Substitutions in a nanobody against lipopolysaccharide assembly protein B

The target is bacterial lipopolysaccharide assembly protein B: MGDVRSHIERGVAYKINGQYDEALTELRQAVQLAPDNAEAHHQLGLVLGFVGEFEQSLAELERAVQIDGRNVVIRNDLALTYAMLGMYEEARAQFEEVLRQDPTNEVALKQIQFLQF

The starting nanobody, numbered sequentially along its chain: QVQLQESGGGLVQPGGSLRLSCAASGFSIELFPMSWVRQAPGEGREWVSSIQGGNPQTFYAKSVKGRFTIARDNVKNTLYLLMDSLKSDDTAVYYCAKGSDDFPWGNLSWGQGTQVTVSS

In silico complex, binder last:
């Protein structure tokens, strides 16, 4: 079984190297071994986004935010994914929560301006 | 300073073809994932296609697969979208986006873009 940290580290390394099938294999194993690990879900969601599996990507990013709701990096990544899919109300809600937690967050401040409606 | 400038849009008949360009400066295009996204009037942004950095692999939205081809020219530092068999549903402003090693899209931008109009 290797440990969860090793699976996450290999998965991230494969992601950065563009080896997305290998990244998915490692990160799915990390999630299986530790279903409550926010970073495993976060990284799996990012790789799913790289390969165009957007419904699964959103599900994993949403799970990561549920586990670690104070991680504004994860929440910004979820919000950006909503925005790229045209889910603007969902994106705005997440950026607003980032700004409630971190009022000077540059990503959320920039992106919320594009979501004026 | 990262800059992206889209061009090559225009008016085309259904079934026609266009090639969009995205000239990049401030970074080497081959080192980062790059994407095309589009926005029809009154709609949200829709991801169209991506090409990975490094070992280039390409991905396409189901609505464009088989009709569009993403490509890059590392010498000119330019991203392309070759669009064939255009349909009225392809009418939109097209934007390119630079990703990072950690995230498949770059910062969202409402700057320039290039208009593609497919007349019925």
């Amino acid at each position: 079984m290797g440990d969860v940290r090793s699976h996450i580290e290999r998965g991230v390394a494969y992601k950065i190297n563009g080896q997305y099938d290998e990244a998915l294999t490692e990160l799915r194993q990390a999630v299986q071994l530790a279903p409550d690990n926010a970073e495993a879900h976060h990284q799996l969601g990012l790789v799913l986004g790289f390969v165009g599996e957007f419904e699964q990507s959103l599900a994993e990013l949403e799970r990561a935010v549920q586990i670690d709701g104070r991680n504004v990096v994860i929440r910004n990544d979820l919000a950006l994914t909503y925005a790229m899919l045209g889910m603007y109300e969902e994106a705005r809600a997440q950026f607003e929560e980032v700004l409630r937690q971190d009022p000077t967050n540059e990503v959320a401040l920039k992106q919320i301006q594009f979501l004026q409606f | 300073q990262v800059q992206l400038q889209e061009s090559g849009g225009g008016l085309v008949q259904p079934g026609g073809s266009l090639r969009l360009s995205c000239a990049a400066s401030g970074f080497s295009i081959e080192l980062f994932p790059m994407s095309w996204v589009r926005q029809a009037p009154g709609e949200g942004r829709e991801w169209v296609s991506s090409i990975q950095g490094g070992n280039p692999q390409t991905f396409y939205a189901k609505s464009v697969k088989g009709r569009f081809t993403i490509a890059r020219d590392n010498v000119k530092n330019t991203l392309y979208l070759l669009m064939d068999s255009l349909k009225s549903d392809d009418t939109a402003v097209y934007y390119c986006a630079k990703g990072s090693d950690d995230f498949p899209w770059g910062n969202l931008s409402w700057g320039q873009g290039t208009q593609v109009t497919v007349s019925s």

Every structure and binding outcome here comes from computational prediction, and none has been measured.

1. The binder's Leu108, in CDR3, rests against target Met84. Does valine in its place hurt binding? Yes, predicted binding is weaker, and the starting design remains the parent sequence. The candidate cannot be placed reliably on the target, so the idea that valine is too short is only a guess.

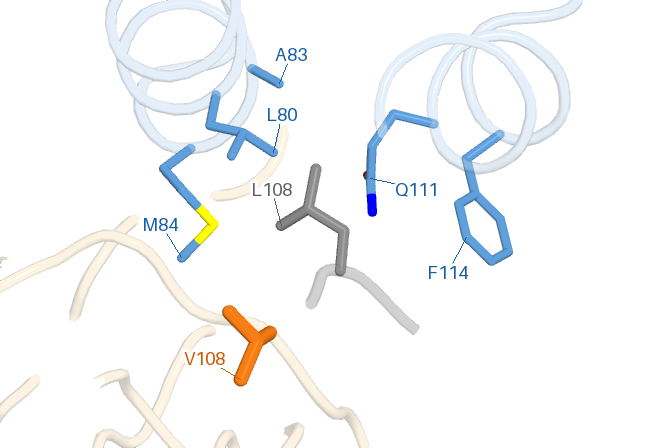
Valine (orange) in place of Leu108 (gray), laid onto the earlier pose, near target Met84, Gln111 and Phe114 (blue). These views use one predicted model apiece and draw its polar contacts as dashes; a bond that most other predictions lack is treated as absent in the text.

2. Gln52, in CDR2, lies against target Tyr20. Would phenylalanine in its place make the binder worse or better? Better, by prediction, and Phe52 is carried forward. The ring meets target Phe50 instead, probably burying more nonpolar surface, while the binder's framework Trp110 loses contact with target Phe114.

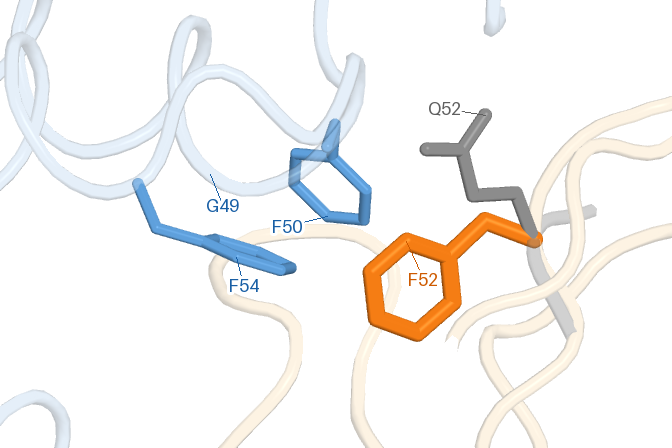
Phenylalanine in place of Gln52, with the old binder laid onto the new pose, near target Gly49, Phe50 and Phe54.

3. In CDR3, Phe103 contacts target Leu46, Asp77 and Leu80, and Pro104 contacts target Gly49 and Phe50. What would you anticipate from aspartate in place of Phe103 and valine in place of Pro104? A large predicted decline, so neither is kept. No dependable pose emerges. A carboxylate near target Asp77 may be repelled, but the two effects cannot be separated.

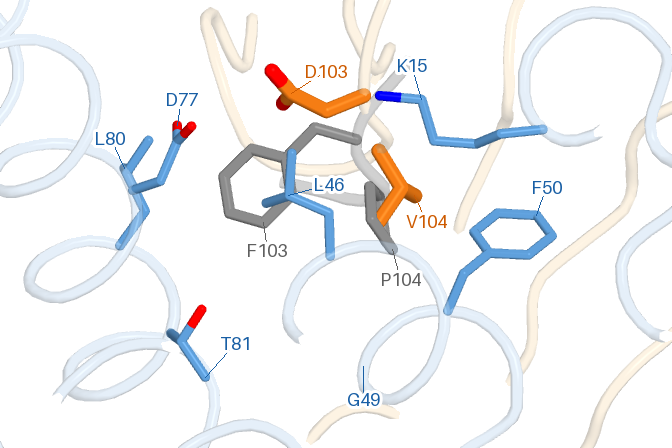
Aspartate and valine in place of Phe103 and Pro104, near target Leu46, Phe50, Asp77 and Leu80.

4. Asp101, in CDR3, touches target Ile16. With proline in its place, does the binder gain or lose affinity? Neither: computed affinity is about the same, and the parent sequence stands. Proline also touches Ile16, suggesting that this contact needs no negative charge.

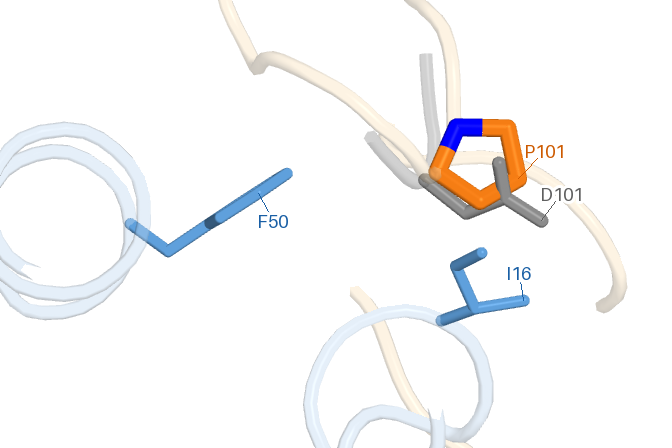
Proline in place of Asp101, near target Ile16 and Phe50.

5. Asp101 meets target Ile16, while the binder's Leu108 now has no consistent partner. Is phenylalanine in place of Asp101, with tryptophan in place of Leu108, a neutral change? No, it is predicted to be highly detrimental and is dropped. The pose is uncertain; either large ring might crowd the interface.

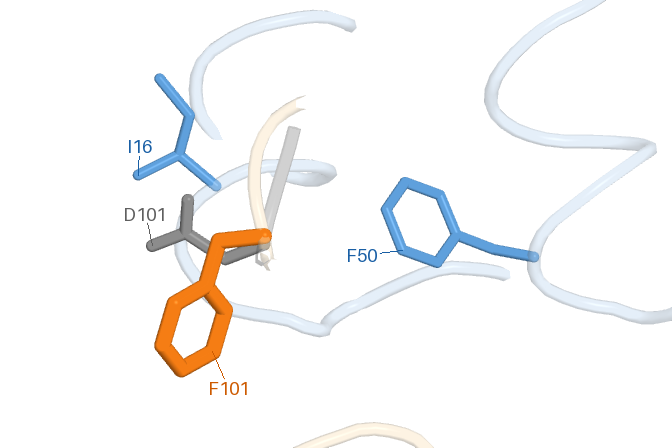
Phenylalanine in place of Asp101, near target Ile16 and Phe50.

6. The binder's Phe103 and Pro104 together cover target Leu46, Gly49, Phe50, Asp77 and Leu80. Does glutamate in place of Phe103, with leucine in place of Pro104, hurt binding? Yes, modelled binding falls sharply, and both are discarded. No trustworthy pose shows why, though burying a charge and losing proline's rigidity are both plausible costs.

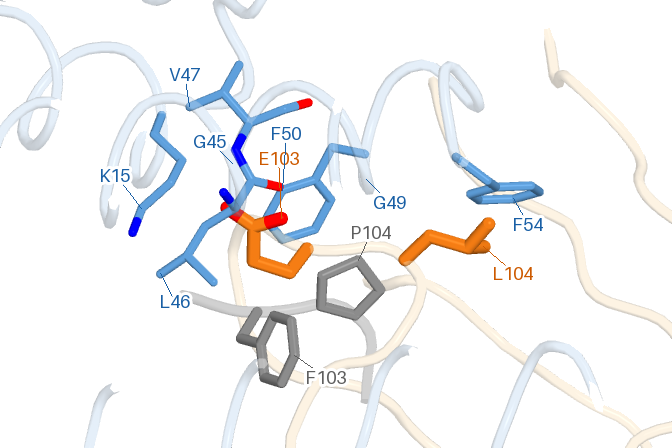
Glutamate and leucine in place of Phe103 and Pro104, laid onto the earlier pose, near target Leu46, Gly49 and Phe50.

7. Gly53, in CDR2, only grazes target Tyr20. Would arginine in its place make binding worse or better? Better, in the prediction, and Arg53 joins the parent sequence. It lies against Tyr20 and hydrogen-bonds to the backbone of target Asn17, so the long side chain probably helps by reaching surface that glycine cannot.

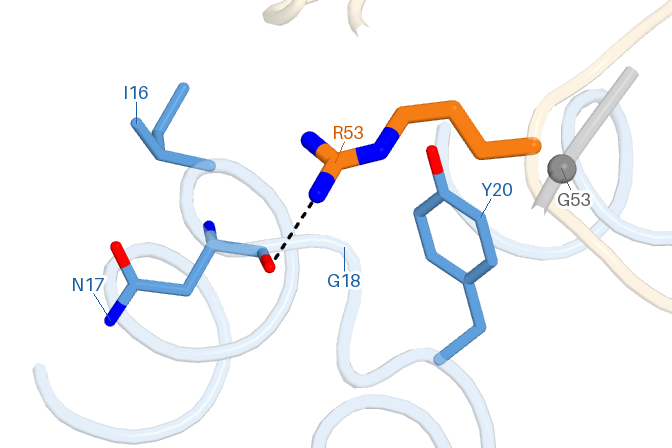
Arginine in place of Gly53, near target Asn17 and Tyr20.

8. The binder's Phe52 rests on target Phe50, and its Leu108 brushes target Met84 and Lys110. What would you expect from alanine in place of Phe52 and isoleucine in place of Leu108? A large predicted improvement, and both are carried forward. The pose shifts: Ala52 meets target Gly18 and Tyr20, and Ile108 meets target Lys110, Gln111 and Phe114. Binder Trp47 exchanges target Met84 for target Gly52, and binder Gln57 reaches target Gln19. Binder Arg45 leaves Phe114, while Arg53 trades its hydrogen bond to target Asn17 for packing. The small alanine may let CDR2 settle closer, though this candidate alone cannot assign the credit.

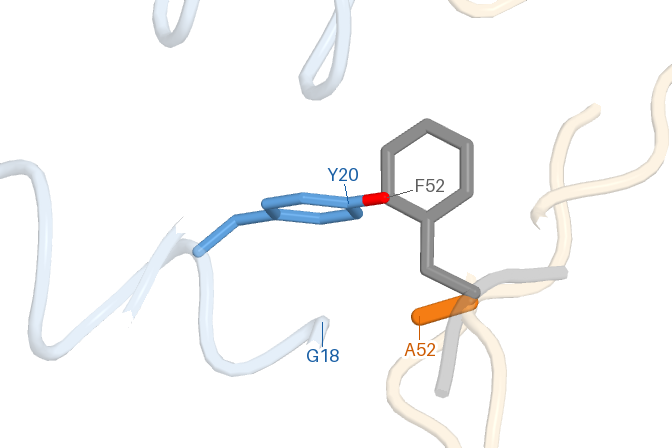
Alanine in place of Phe52, with the old binder laid onto the new pose, near target Gly18 and Tyr20.

9. Ser100, in CDR3, makes only glancing contact with target Phe50. With leucine in its place, does the binder gain or lose affinity? It loses a great deal of predicted affinity, so serine stays. Leucine touches Phe50 just as lightly, and the contacts do not explain the loss.

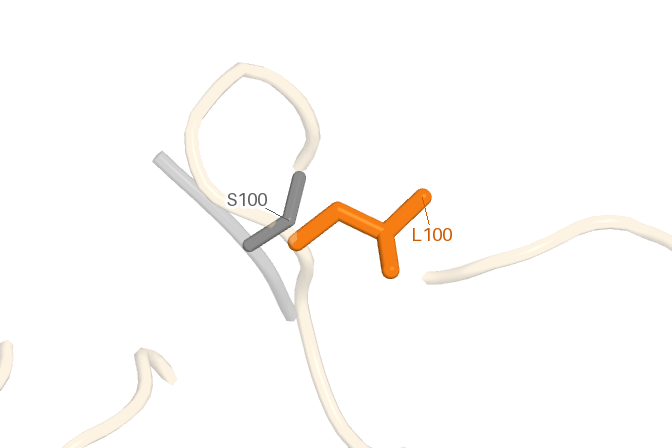
Leucine in place of Ser100, with no target residue close enough to draw.

10. The binder's Pro104 now sits against target Gly49, Phe50 and Met84. Is tryptophan in its place neutral? No, computed binding is far worse, and proline is retained. Tryptophan hydrogen-bonds to the Gly49 backbone and contacts target Phe50, Phe54 and Met84. However, binder Trp105 loses its hydrogen bond to the Met84 backbone, and binder Asn107 and Ile108 leave target Ala83 and Lys110, respectively. The bulky ring seems to fit at its neighbours' expense.

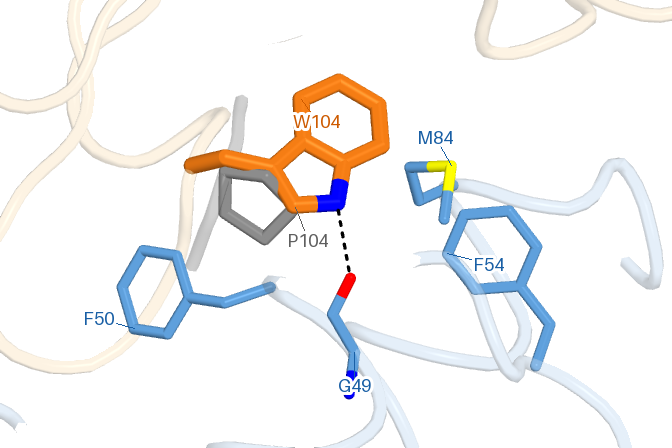
Tryptophan in place of Pro104, near target Gly49, Phe50, Phe54 and Met84.

11. In CDR3, Asn107 touches target Ala83 and hydrogen-bonds to target Gln111, while Ile108 contacts target Lys110, Gln111 and Phe114. Does proline in place of Asn107, with leucine in place of Ile108, hurt binding? No, predicted binding is essentially unchanged, and the parent sequence stands. Pro107 skims target Leu80 and Gln111, Leu108 has no lasting contact, and binder Phe103 gains target Met84. The lost contacts may matter little, or the new one may compensate.

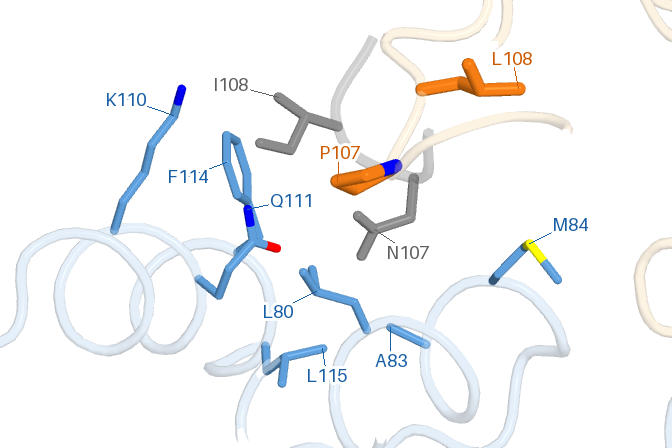
Proline and leucine in place of Asn107 and Ile108, near target Ala83, Lys110, Gln111 and Phe114.

12. Phe59, in CDR2, lies against target Tyr20 and Val51. Would tyrosine in its place make the binder worse or better? Neither, by prediction, so phenylalanine stays. Tyrosine keeps both contacts and adds a hydrogen bond to target Asp21; binder Phe103 gains target Met84, and binder Ile108 loses target Lys110. The new bond may merely replace one with water.

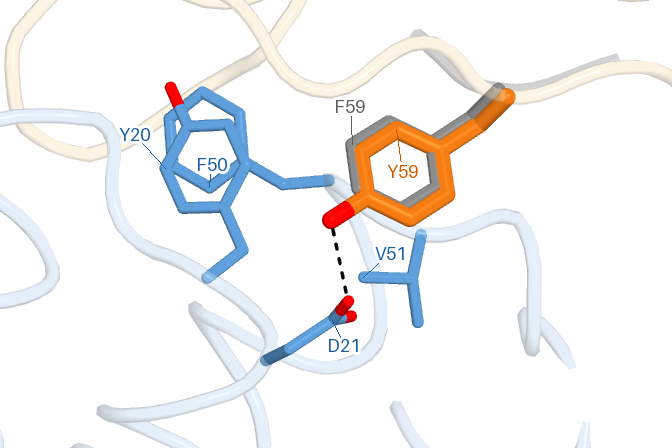
Tyrosine in place of Phe59, near target Tyr20, Asp21 and Val51.

13. Trp105, in CDR3, presses against target Phe54 and Met84 and hydrogen-bonds to the Met84 backbone. What would you anticipate from valine in its place? A steep decline in modelled binding, and the candidate is set aside. Valine keeps only the packing with Met84, and binder Asn107 and Ile108 also lose contacts. The indole's broad face and hydrogen-bond donor probably anchor this stretch of loop.

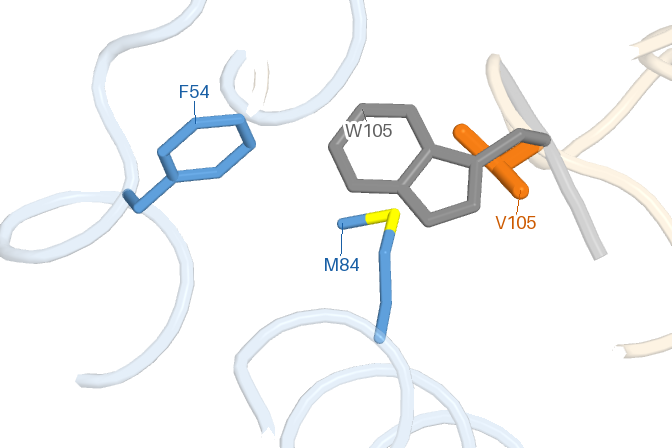
Valine in place of Trp105, near target Phe54 and Met84.

14. The binder's Phe103 nestles among target Leu46, Asp77 and Leu80. With tyrosine in its place, is affinity gained or lost? Predicted affinity is lost, and phenylalanine remains. Tyrosine keeps those contacts and even hydrogen-bonds to Asp77, but that bond may not repay the cost of stripping water from the hydroxyl beside the leucines.

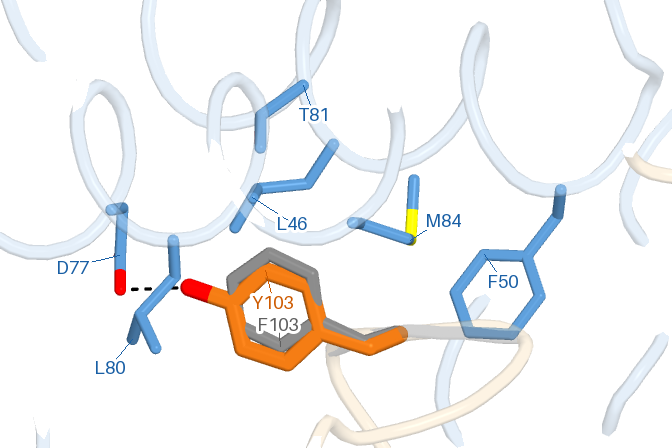
Tyrosine in place of Phe103, near target Leu46, Asp77 and Leu80.

15. Gln57, in CDR2, touches target Gln19 and Asp21 and hydrogen-bonds to target Glu22 and the backbone of target Tyr20 and Asp21. Is arginine in its place neutral? No, it is predicted to be detrimental and is not kept. A salt bridge to Asp21 replaces that network, and binder Trp105 loses its hydrogen bond to target Met84. Glutamine's amide, both donor and acceptor, apparently suits this site better than a complementary charge.

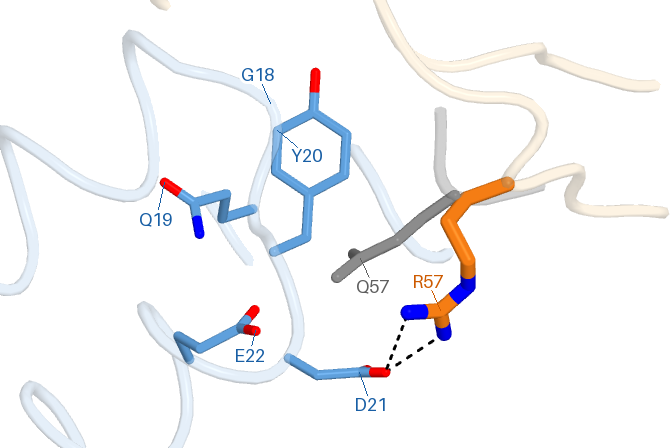
Arginine in place of Gln57, near target Gln19, Tyr20, Asp21 and Glu22.

16. The binder's Asp101 still rests on target Ile16. Does lysine in its place hurt binding? Yes, computed binding is much weaker, so aspartate stays. Lysine only brushes target Lys15, Ile16 and Phe50. Binder Gln57 and Asp102 gain hydrogen bonds, but CDR2 loses contacts with target Gly18, Gln19 and the Tyr20 backbone. Since proline is tolerated here, the likely trouble is a long, positive side chain near Lys15.

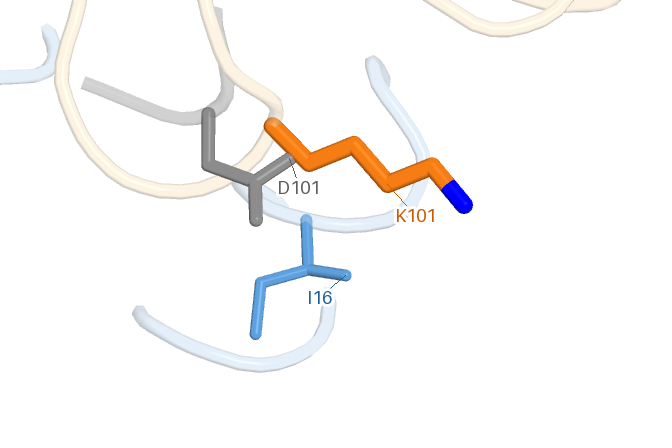
Lysine in place of Asp101, near target Ile16.

17. The binder's Ala52 meets target Gly18 and Tyr20, and its Phe103 meets target Leu46, Asp77 and Leu80. Would tyrosine in place of Ala52, with valine in place of Phe103, be worse or better? Far worse, in the prediction, and neither is adopted. The pose shifts: Tyr52 contacts target Tyr20 and Phe50, Val103 misses Leu80, and binder Pro33 and Gln57 lose contacts, although CDR3 gains others. Added bulk in CDR2, lost bulk in CDR3, or both could be responsible.

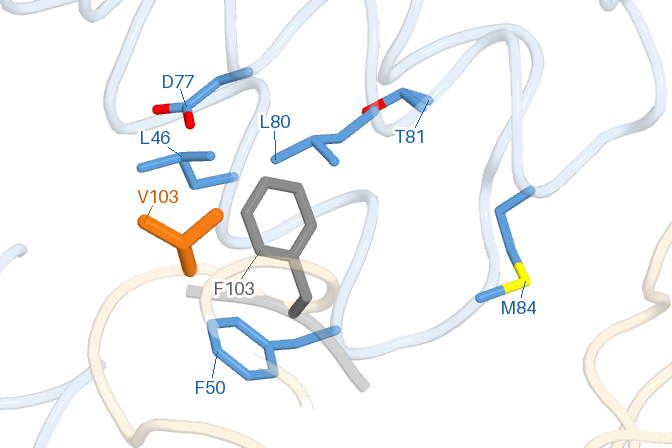
Valine in place of Phe103, near target Leu46, Asp77 and Leu80.

18. The binder's Ile108 contacts target Lys110, Gln111 and Phe114. What would you expect from leucine in its place? Essentially no predicted change, so isoleucine stays. Leucine keeps Lys110 and Gln111 and gives up Phe114. Because this reversal has so little effect, the large gain in candidate 8 probably comes mainly from Ala52.

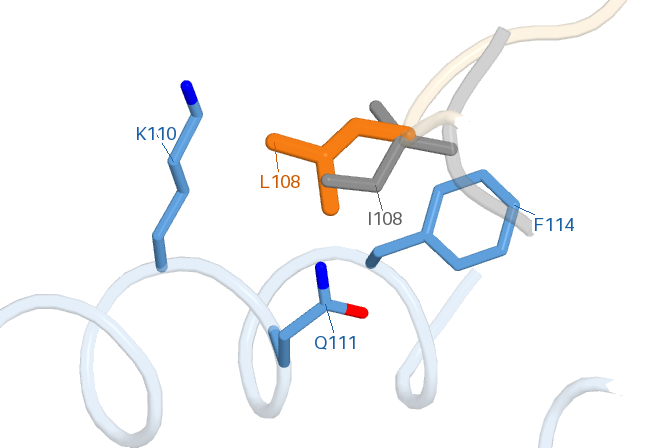
Leucine in place of Ile108, near target Lys110, Gln111 and Phe114.

The best design is candidate 8, which carries Ala52, Arg53 and Ile108 and is predicted, in a confident pose, to bind far better than the start: QVQLQESGGGLVQPGGSLRLSCAASGFSIELFPMSWVRQAPGEGREWVSSIARGNPQTFYAKSVKGRFTIARDNVKNTLYLLMDSLKSDDTAVYYCAKGSDDFPWGNISWGQGTQVTVSS

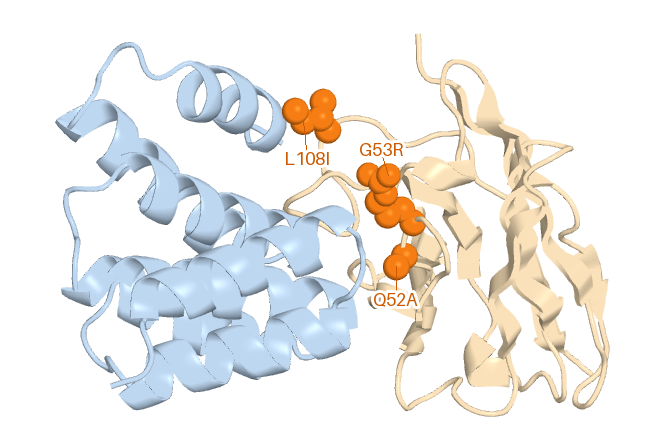
The final complex, with the target pale blue, the binder pale orange and the side chains that differ from the start as orange spheres.

The predictions favor a nonpolar CDR3 core against the target's helices: Phe103 on target Leu46 and Leu80, compact Pro104 on target Gly49 and Phe50, and Trp105 on target Phe54 and Met84. Beside it, binder Asp102 forms a salt bridge with target Lys15, though no candidate tests its worth. In CDR2 they favor a small residue at 52 against target Gly18 and Tyr20, arginine at 53 beside target Asn17, and glutamine at 57 for hydrogen bonds along target Tyr20 to Glu22.

The binder has some latitude in the models: phenylalanine or tyrosine at 59, aspartate or proline at 101, and isoleucine or leucine at 108. The predictions disfavor leucine at 100, lysine at 101, tyrosine at 103, tryptophan at 104, valine at 105 or 108, and arginine at 57. They also give no reason to trade a well-fitted side chain for one extra hydrogen bond or salt bridge.